Researcher: The target is VP5, possibly a single domain of it: MIYNIYAMRDELTGFLPPTYDINDAAAMRNFRVAILRSSDSVHYMPSDYSLYRLGLYDSDTGRLIVDEVPTFLMRGEPAADSAPAAKPKRTTKTTQK

The starting design is a 91-residue minibinder: SRKELKKLIARLIELAKEGIMDQDLIREIAKALIKADPDFTDEDAENLDGVQLNANYAEGVGQLTITAKDKKGNIIVIDAITGKIKKYPAQ

Computed backbone of the complex, before any changes:
Amino acid sequence: MIYNIYAMRDELTGFLPPTYDINDAAAMRNFRVAILRSSDSVHYMPSDYSLYRLGLYDSDTGRLIVDEVPTFLMRGEPAADSAPAAKPKRTTKTTQK
Amino acid sequence: SRKELKKLIARLIELAKEGIMDQDLIREIAKALIKADPDFTDEDAENLDGVQLNANYAEGVGQLTITAKDKKGNIIVIDAITGKIKKYPAQ
Repeated sequence: MIYNIYAMRDELTGFLPPTYDINDAAAMRNFRVAILRSSDSVHYMPSDYSLYRLGLYDSDTGRLIVDEVPTFLMRGEPAADSAPAAKPKRTTKTTQK
Repeated sequence: SRKELKKLIARLIELAKEGIMDQDLIREIAKALIKADPDFTDEDAENLDGVQLNANYAEGVGQLTITAKDKKGNIIVIDAITGKIKKYPAQ
């Protein structure tokens, strides 16, 4: 079976360890789930991370095919379920009466 | 024809958006795209063994890639949007 190779890229530190998935839709879903469920910077700073496809993995032969250039798939976004319940109040308005 | 291929690709996109992976349709589109490429032969199209689709239209990001393996072990990657094909010869 041919799998795709994926990795998150941290814009500050570079690519994280790669993973395998059956298609881009599954990898992108898992990336969104990682943002929702992570307890680290992926959750708190998701816009620092992007998901890339790096190549192919043939599980019948063990062959790895690395793309010359990684393919950008998506940038991290705050998960809707993890969004703050309320935005901070603005401090530019003065109390006047 | 180009019109018929365009209709097949549109059908594949609609099915992929619903999570349906129609192997016969994916194979038919892959064969047509290979036959349309001057660097490939009709025999290349008929030698396909396995096919799989990468499609992502859920977030408005358009990507439609067919990865095929032929009977000789070659890996053929087809960008169904541009028609570009890359062949990785068997090791």

Where do they meet?

Modeller: Mostly along strands of both proteins. Binder Gln52, Thr67 and Ile75 gather around target Ile2, while binder Ile75 and Tyr88 cover target Ile65. Binder Asn54 hydrogen-bonds to target Asn4, and binder Lys69 forms salt bridges with target Asp58 and Asp60. Every structure and binding outcome here is computed, not measured.

Researcher: What does L53P+N56I do?

Modeller: It is predicted to diminish binding. Binder Leu53 grazes target Asn23 in the parent sequence, and Asn56, on the first strand, rests against target Met28. The candidate cannot be placed reliably, and either change could be responsible.

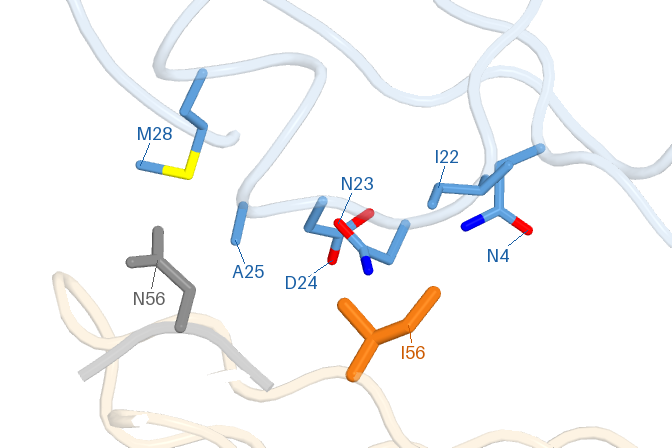
N56I overlaid on the earlier pose near target Asn23, Asp24 and Met28, with the old side chain gray, the new one orange and target residues blue. Each close-up shows one of several predicted models, with close polar atoms joined by dashes; the text counts only contacts that most of the models share.

Researcher: And Q52H+I75A+P89L?

Modeller: A predicted loss, with uncertain placement. The original binder residues all make contacts: Gln52 hydrogen-bonds to target Ile2's backbone, Ile75 lies against target Ile2 and Ile65, and Pro89's backbone bonds to target Arg63. Alanine may leave that hydrophobic patch underfilled.

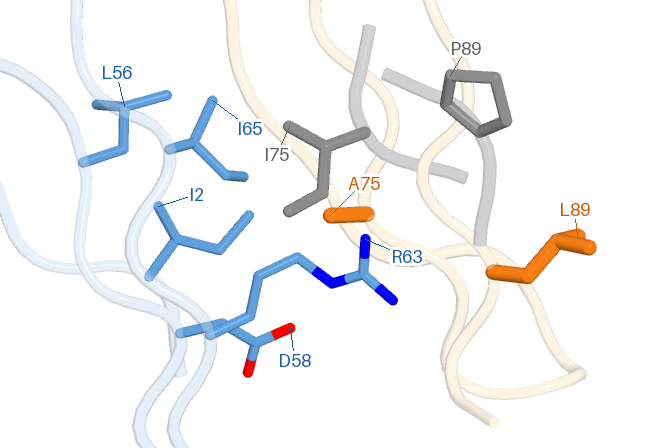
I75A and P89L beside target Ile2, Arg63 and Ile65.

Researcher: How about Q63R+I75Q?

Modeller: Another predicted loss, without a dependable pose. Binder Gln63, on the second strand, sits near target Arg53, which might repel arginine. Glutamine at 75 would also bring a polar group to the target's isoleucines.

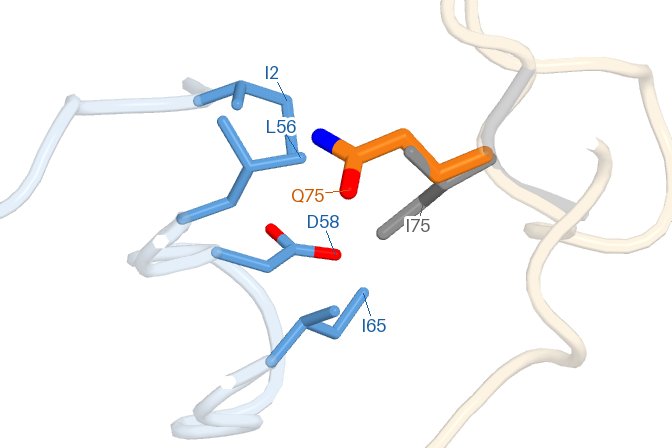
I75Q overlaid on the earlier pose, near target Ile2 and Ile65.

Researcher: What happens with Q52W+N54H+P89D+A90Q?

Modeller: Predicted binding falls. The changes replace binder residues bonded to target Ile2, Asn4 and Arg63, plus Ala90, which skims that arginine. With no trustworthy pose, their effects cannot be separated.

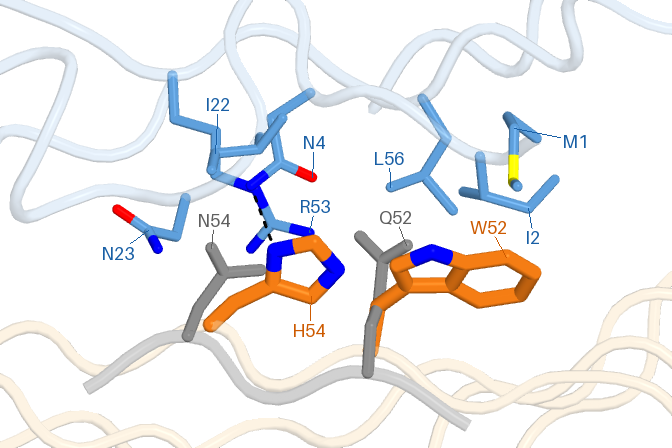
N54H and Q52W near target Ile2, Asn4 and Asn23.

Researcher: And Q52E+I75T+V77I?

Modeller: This is predicted to diminish binding, and the pose is unresolved. Glutamate lacks the amide with which binder Gln52 can donate to target Ile2's backbone, and threonine offers less hydrophobic surface than Ile75. Binder Val77 only brushes target Leu56. None is individually implicated.

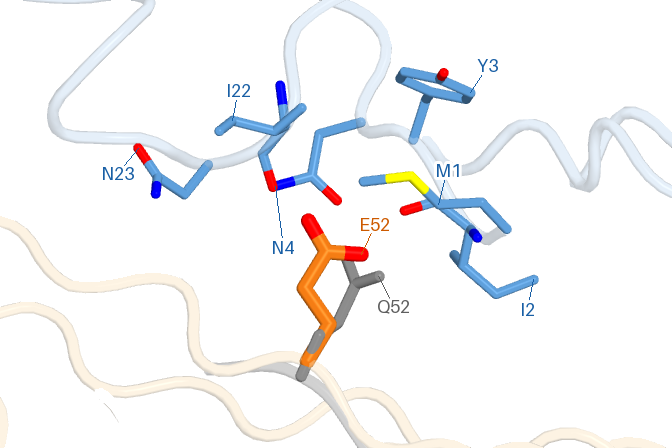
Q52E overlaid on the earlier pose, near target Ile2 and Asn4.

Researcher: What about L53A+N56D+E59Q?

Modeller: Predicted binding is about level, so the parent sequence stays. The pose shifts: binder residue 56 leaves target Met28 and just reaches Thr71 and Phe72, while binder Tyr57 takes over Met28. Binder Gln52 switches its hydrogen bond to target Asn4. Neither Ala53 nor Gln59 keeps a lasting contact.

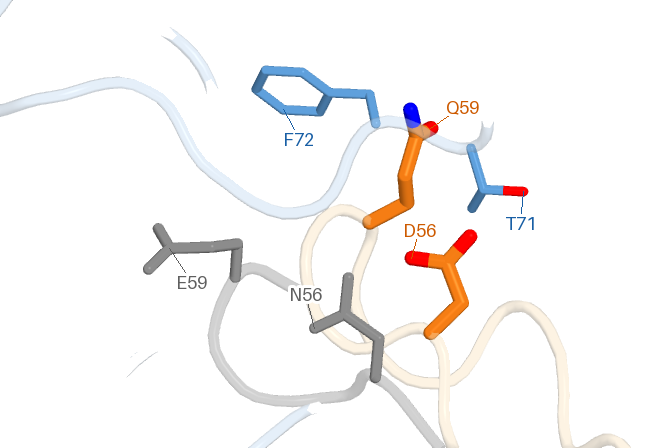
N56D and E59Q with target Thr71 and Phe72, the old binder overlaid on the new pose.

Researcher: Y88H alone?

Modeller: Essentially no predicted change, and it is not kept. On the binder's fourth strand, histidine covers target Ile65 as tyrosine does, suggesting that either ring serves.

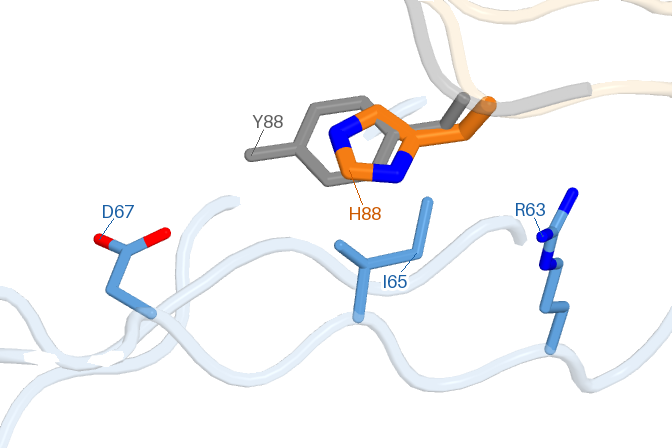
Y88H beside target Arg63 and Ile65.

Researcher: How does N54S+E59F+V61I fare?

Modeller: It gives a predicted loss and no reliable placement. Serine may be too short to reproduce binder Asn54's contacts with target Asn4 and Asn23. The loop changes could matter too, although binder Glu59 has no regular partner and Val61 merely grazes target Leu73.

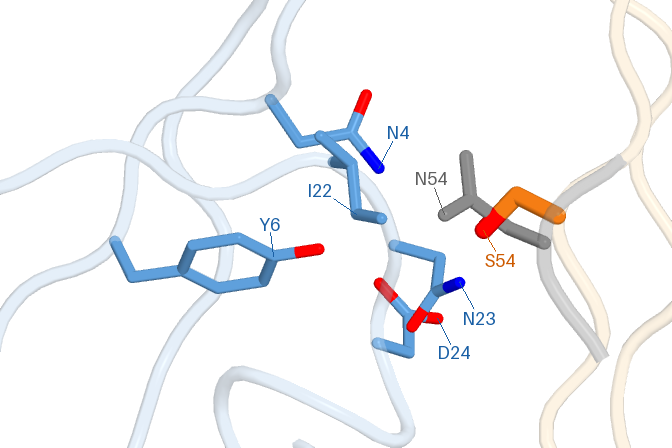
N54S near target Asn4 and Asn23.

Researcher: And A90H?

Modeller: Predicted binding hardly moves, and the parent sequence stands. Binder Ala90, in the tail, only skims target Arg63. The candidate's pose is uncertain, so histidine's contacts are unknown.

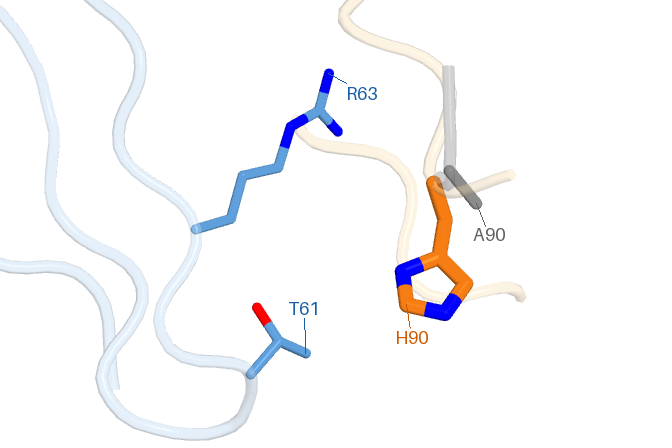
A90H near target Thr61 and Arg63.

Researcher: What does M21Q+T67Y+I85V do?

Modeller: It is predicted to boost binding and becomes the parent sequence. On the binder's second strand, Thr67 touches target Ile2, whereas tyrosine spreads across Ile2, Asn4 and Leu56 and hydrogen-bonds to Asn4. Binder Asn54 also gains a bond to target Asp24. Binder positions 21 and 85 make no lasting target contact, so tyrosine is the likeliest contributor, though it is not isolated.

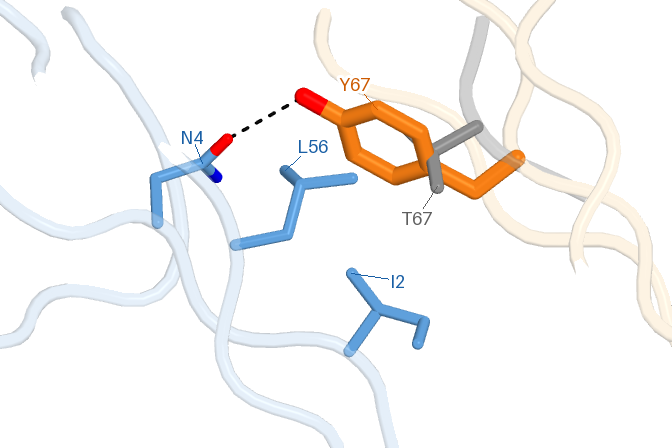
T67Y with target Ile2, Asn4 and Leu56.

Researcher: And Q63M+G73F+Y88A+A90L?

Modeller: A predicted loss, with the pose in doubt. Alanine removes the binder ring covering target Ile65, and methionine puts a nonpolar group near target Asp24 and Arg53. Either could hurt, as could enlarging binder Gly73 or Ala90.

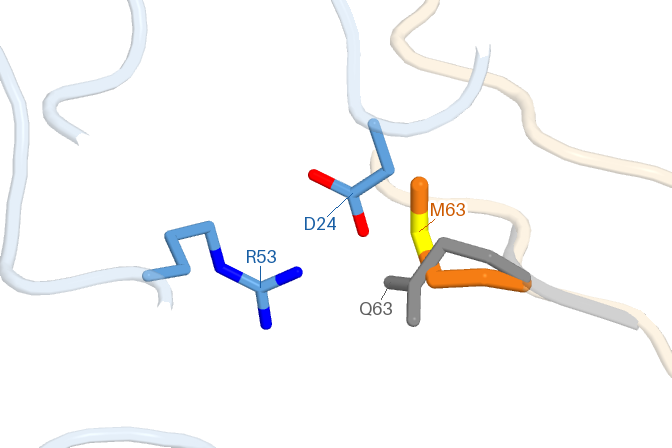
Q63M overlaid on the earlier pose, near target Asp24 and Arg53.

Researcher: What about N54H by itself?

Modeller: The predicted loss is large. Binder Asn54 lies against target Asn23 and hydrogen-bonds to both the side chain and backbone of target Asp24. The candidate has no dependable pose, so I can only infer that a bulkier ring cannot match the small amide's geometry.

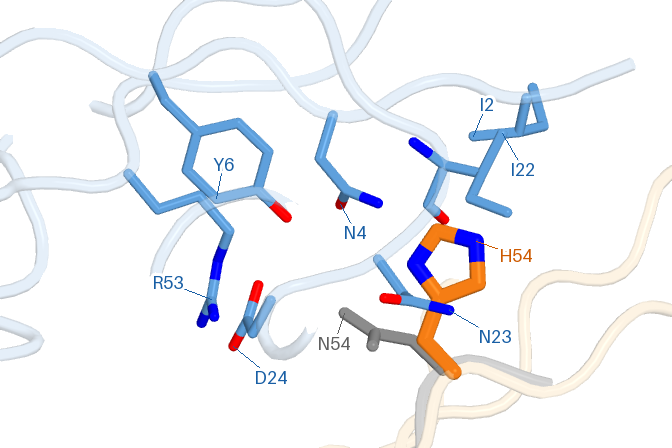
N54H overlaid on the earlier pose, near target Asn4, Asn23 and Asp24.

Researcher: How about K3E+A10P+Q52D+G60K?

Modeller: A large predicted gain, and all are carried forward. The pose shifts: binder Asp52 gives up glutamine's hold on target Ile2, while Lys60, in a loop, reaches target Phe72, plausibly through its long aliphatic stem. Binder Asn56 now hydrogen-bonds to target Asn4 and Asp24's backbone, as Asn54 releases Asn23 and Asp24. Glu3 and Pro10, in the binder's first helix, have no steady partners on the target. No single change can take the credit.

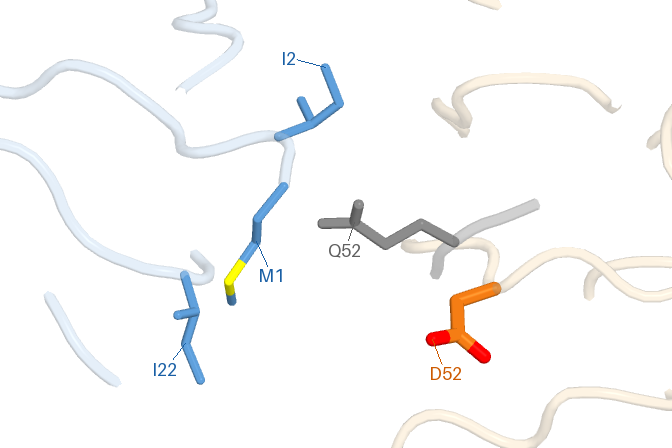
Q52D near target Met1, Ile2 and Ile22.

Researcher: And N56I on this parent sequence?

Modeller: It is predicted to diminish binding sharply. Binder Asn56 hydrogen-bonds to target Asn4 and Asp24, including the latter's backbone. Isoleucine's side chain cannot form such bonds and instead leans against target Arg53, which seems poor compensation.

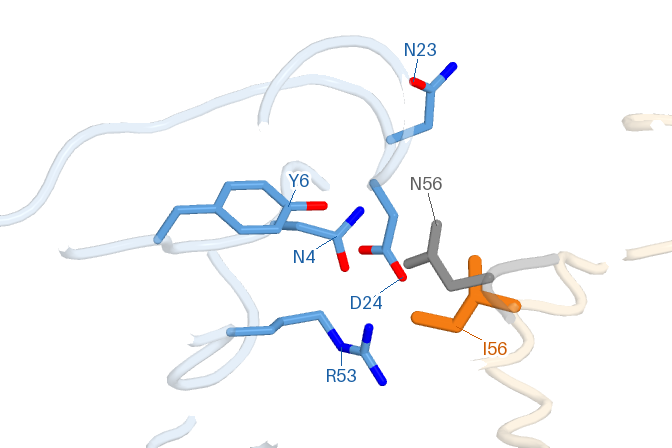
N56I among target Asn4, Asp24 and Arg53.

Researcher: What comes of Y57F+Q63D+Y67Q+Q91A?

Modeller: Little predicted difference, so none is kept. Binder Asp63 turns a hydrogen bond with target Arg53 into a salt bridge. Binder Gln67 retains target Asn4 and Leu56 but loses Ile2 and the backbone of Ile22. Binder Ala91 loosens contact with target Arg63, and Phe57 grazes target Asp24 as before. The effects may cancel.

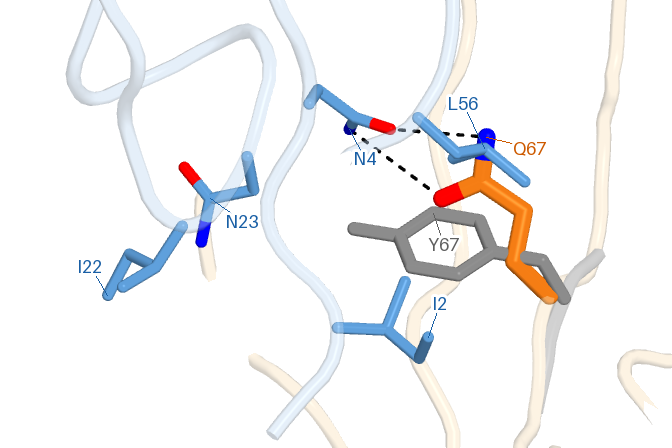
Y67Q with target Ile2, Asn4, Ile22 and Leu56.

Researcher: And D24E+Y67E?

Modeller: This pair is predicted to boost binding and is adopted. Binder Glu67 keeps the bond to target Asn4 and contact with Leu56, giving up Ile2 and Ile22. Binder Asn54 picks up that Ile22 backbone, while Asn56 trades target Asn4 for Asn23. The binder's own residue 24, in its second helix, stays clear of the target. Glutamine at 67 makes similar contacts, so these do not fully explain the improvement.

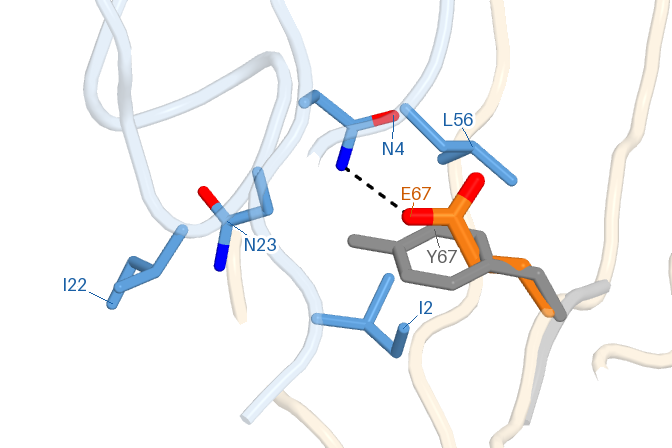
Y67E with target Asn4, Ile22 and Leu56.

Researcher: What does E67A do?

Modeller: It brings a predicted gain and joins the parent sequence. Binder Ala67 still touches target Leu56, and the hydrogen bond to target Asn4 passes to binder Asn54. Alanine may make room for that bond while removing a charge beside leucine. Tyrosine's earlier reach evidently is not required in this pose.

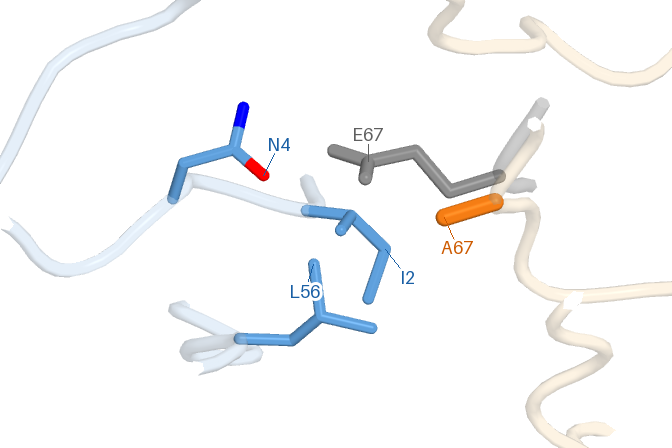
E67A with target Ile2, Asn4 and Leu56.

Researcher: And E59P?

Modeller: A predicted loss. Neither residue at this binder loop position holds onto the target, so contacts do not explain it. Proline might constrain the loop carrying Lys60.

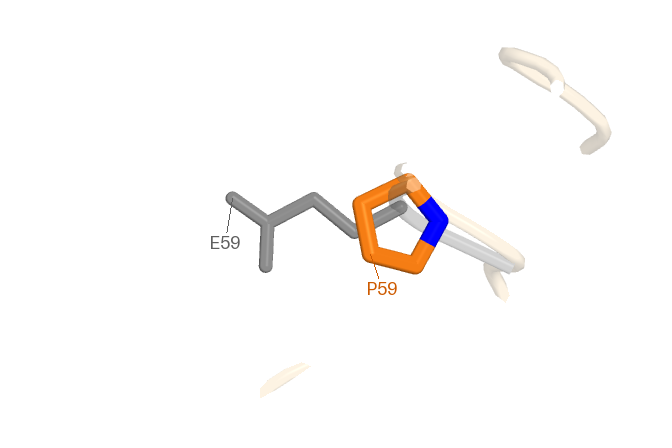
E59P, with no target residue close enough to be drawn.

Researcher: Which design comes out best overall?

Modeller: The E67A candidate, with a confidently modelled interface and a large predicted gain over the start. It carries K3E+A10P+M21Q+D24E+Q52D+G60K+T67A+I85V: SREELKKLIPRLIELAKEGIQDQELIREIAKALIKADPDFTDEDAENLDGVDLNANYAEKVGQLTIAAKDKKGNIIVIDAITGKVKKYPAQ

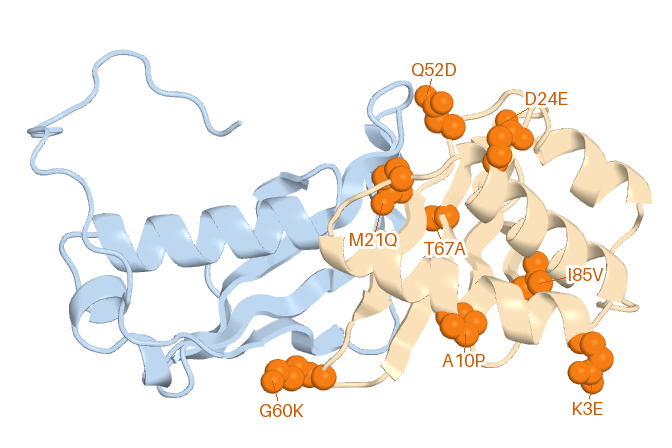
The whole final complex, with the target pale blue, the binder pale orange and side chains that differ from the start as orange spheres.

Researcher: So what does this target want from a binder?

Modeller: The predictions favor small amides at binder positions 54 and 56, bonding to target Asn4 and the backbones of Ile22 and Asp24. Nearby, they prefer alanine over glutamate at 67, against target Leu56.

The favored design also covers target Ile2 and Ile65 with hydrophobic Ile75, and Ile65 with a ring at 88. Binder Lys69 pairs with target Asp58 and Asp60, polar Gln63 and Thr65 bond to target Arg53, Lys60 meets target Phe72, and the tail holds target Arg63. Apart from the ring, these preferences rest on contacts and combined changes.

The clearest things to avoid are histidine at 54, isoleucine at 56 and proline at 59. Smaller or polar residues at 75 also look unfavorable, though they appear only alongside other changes.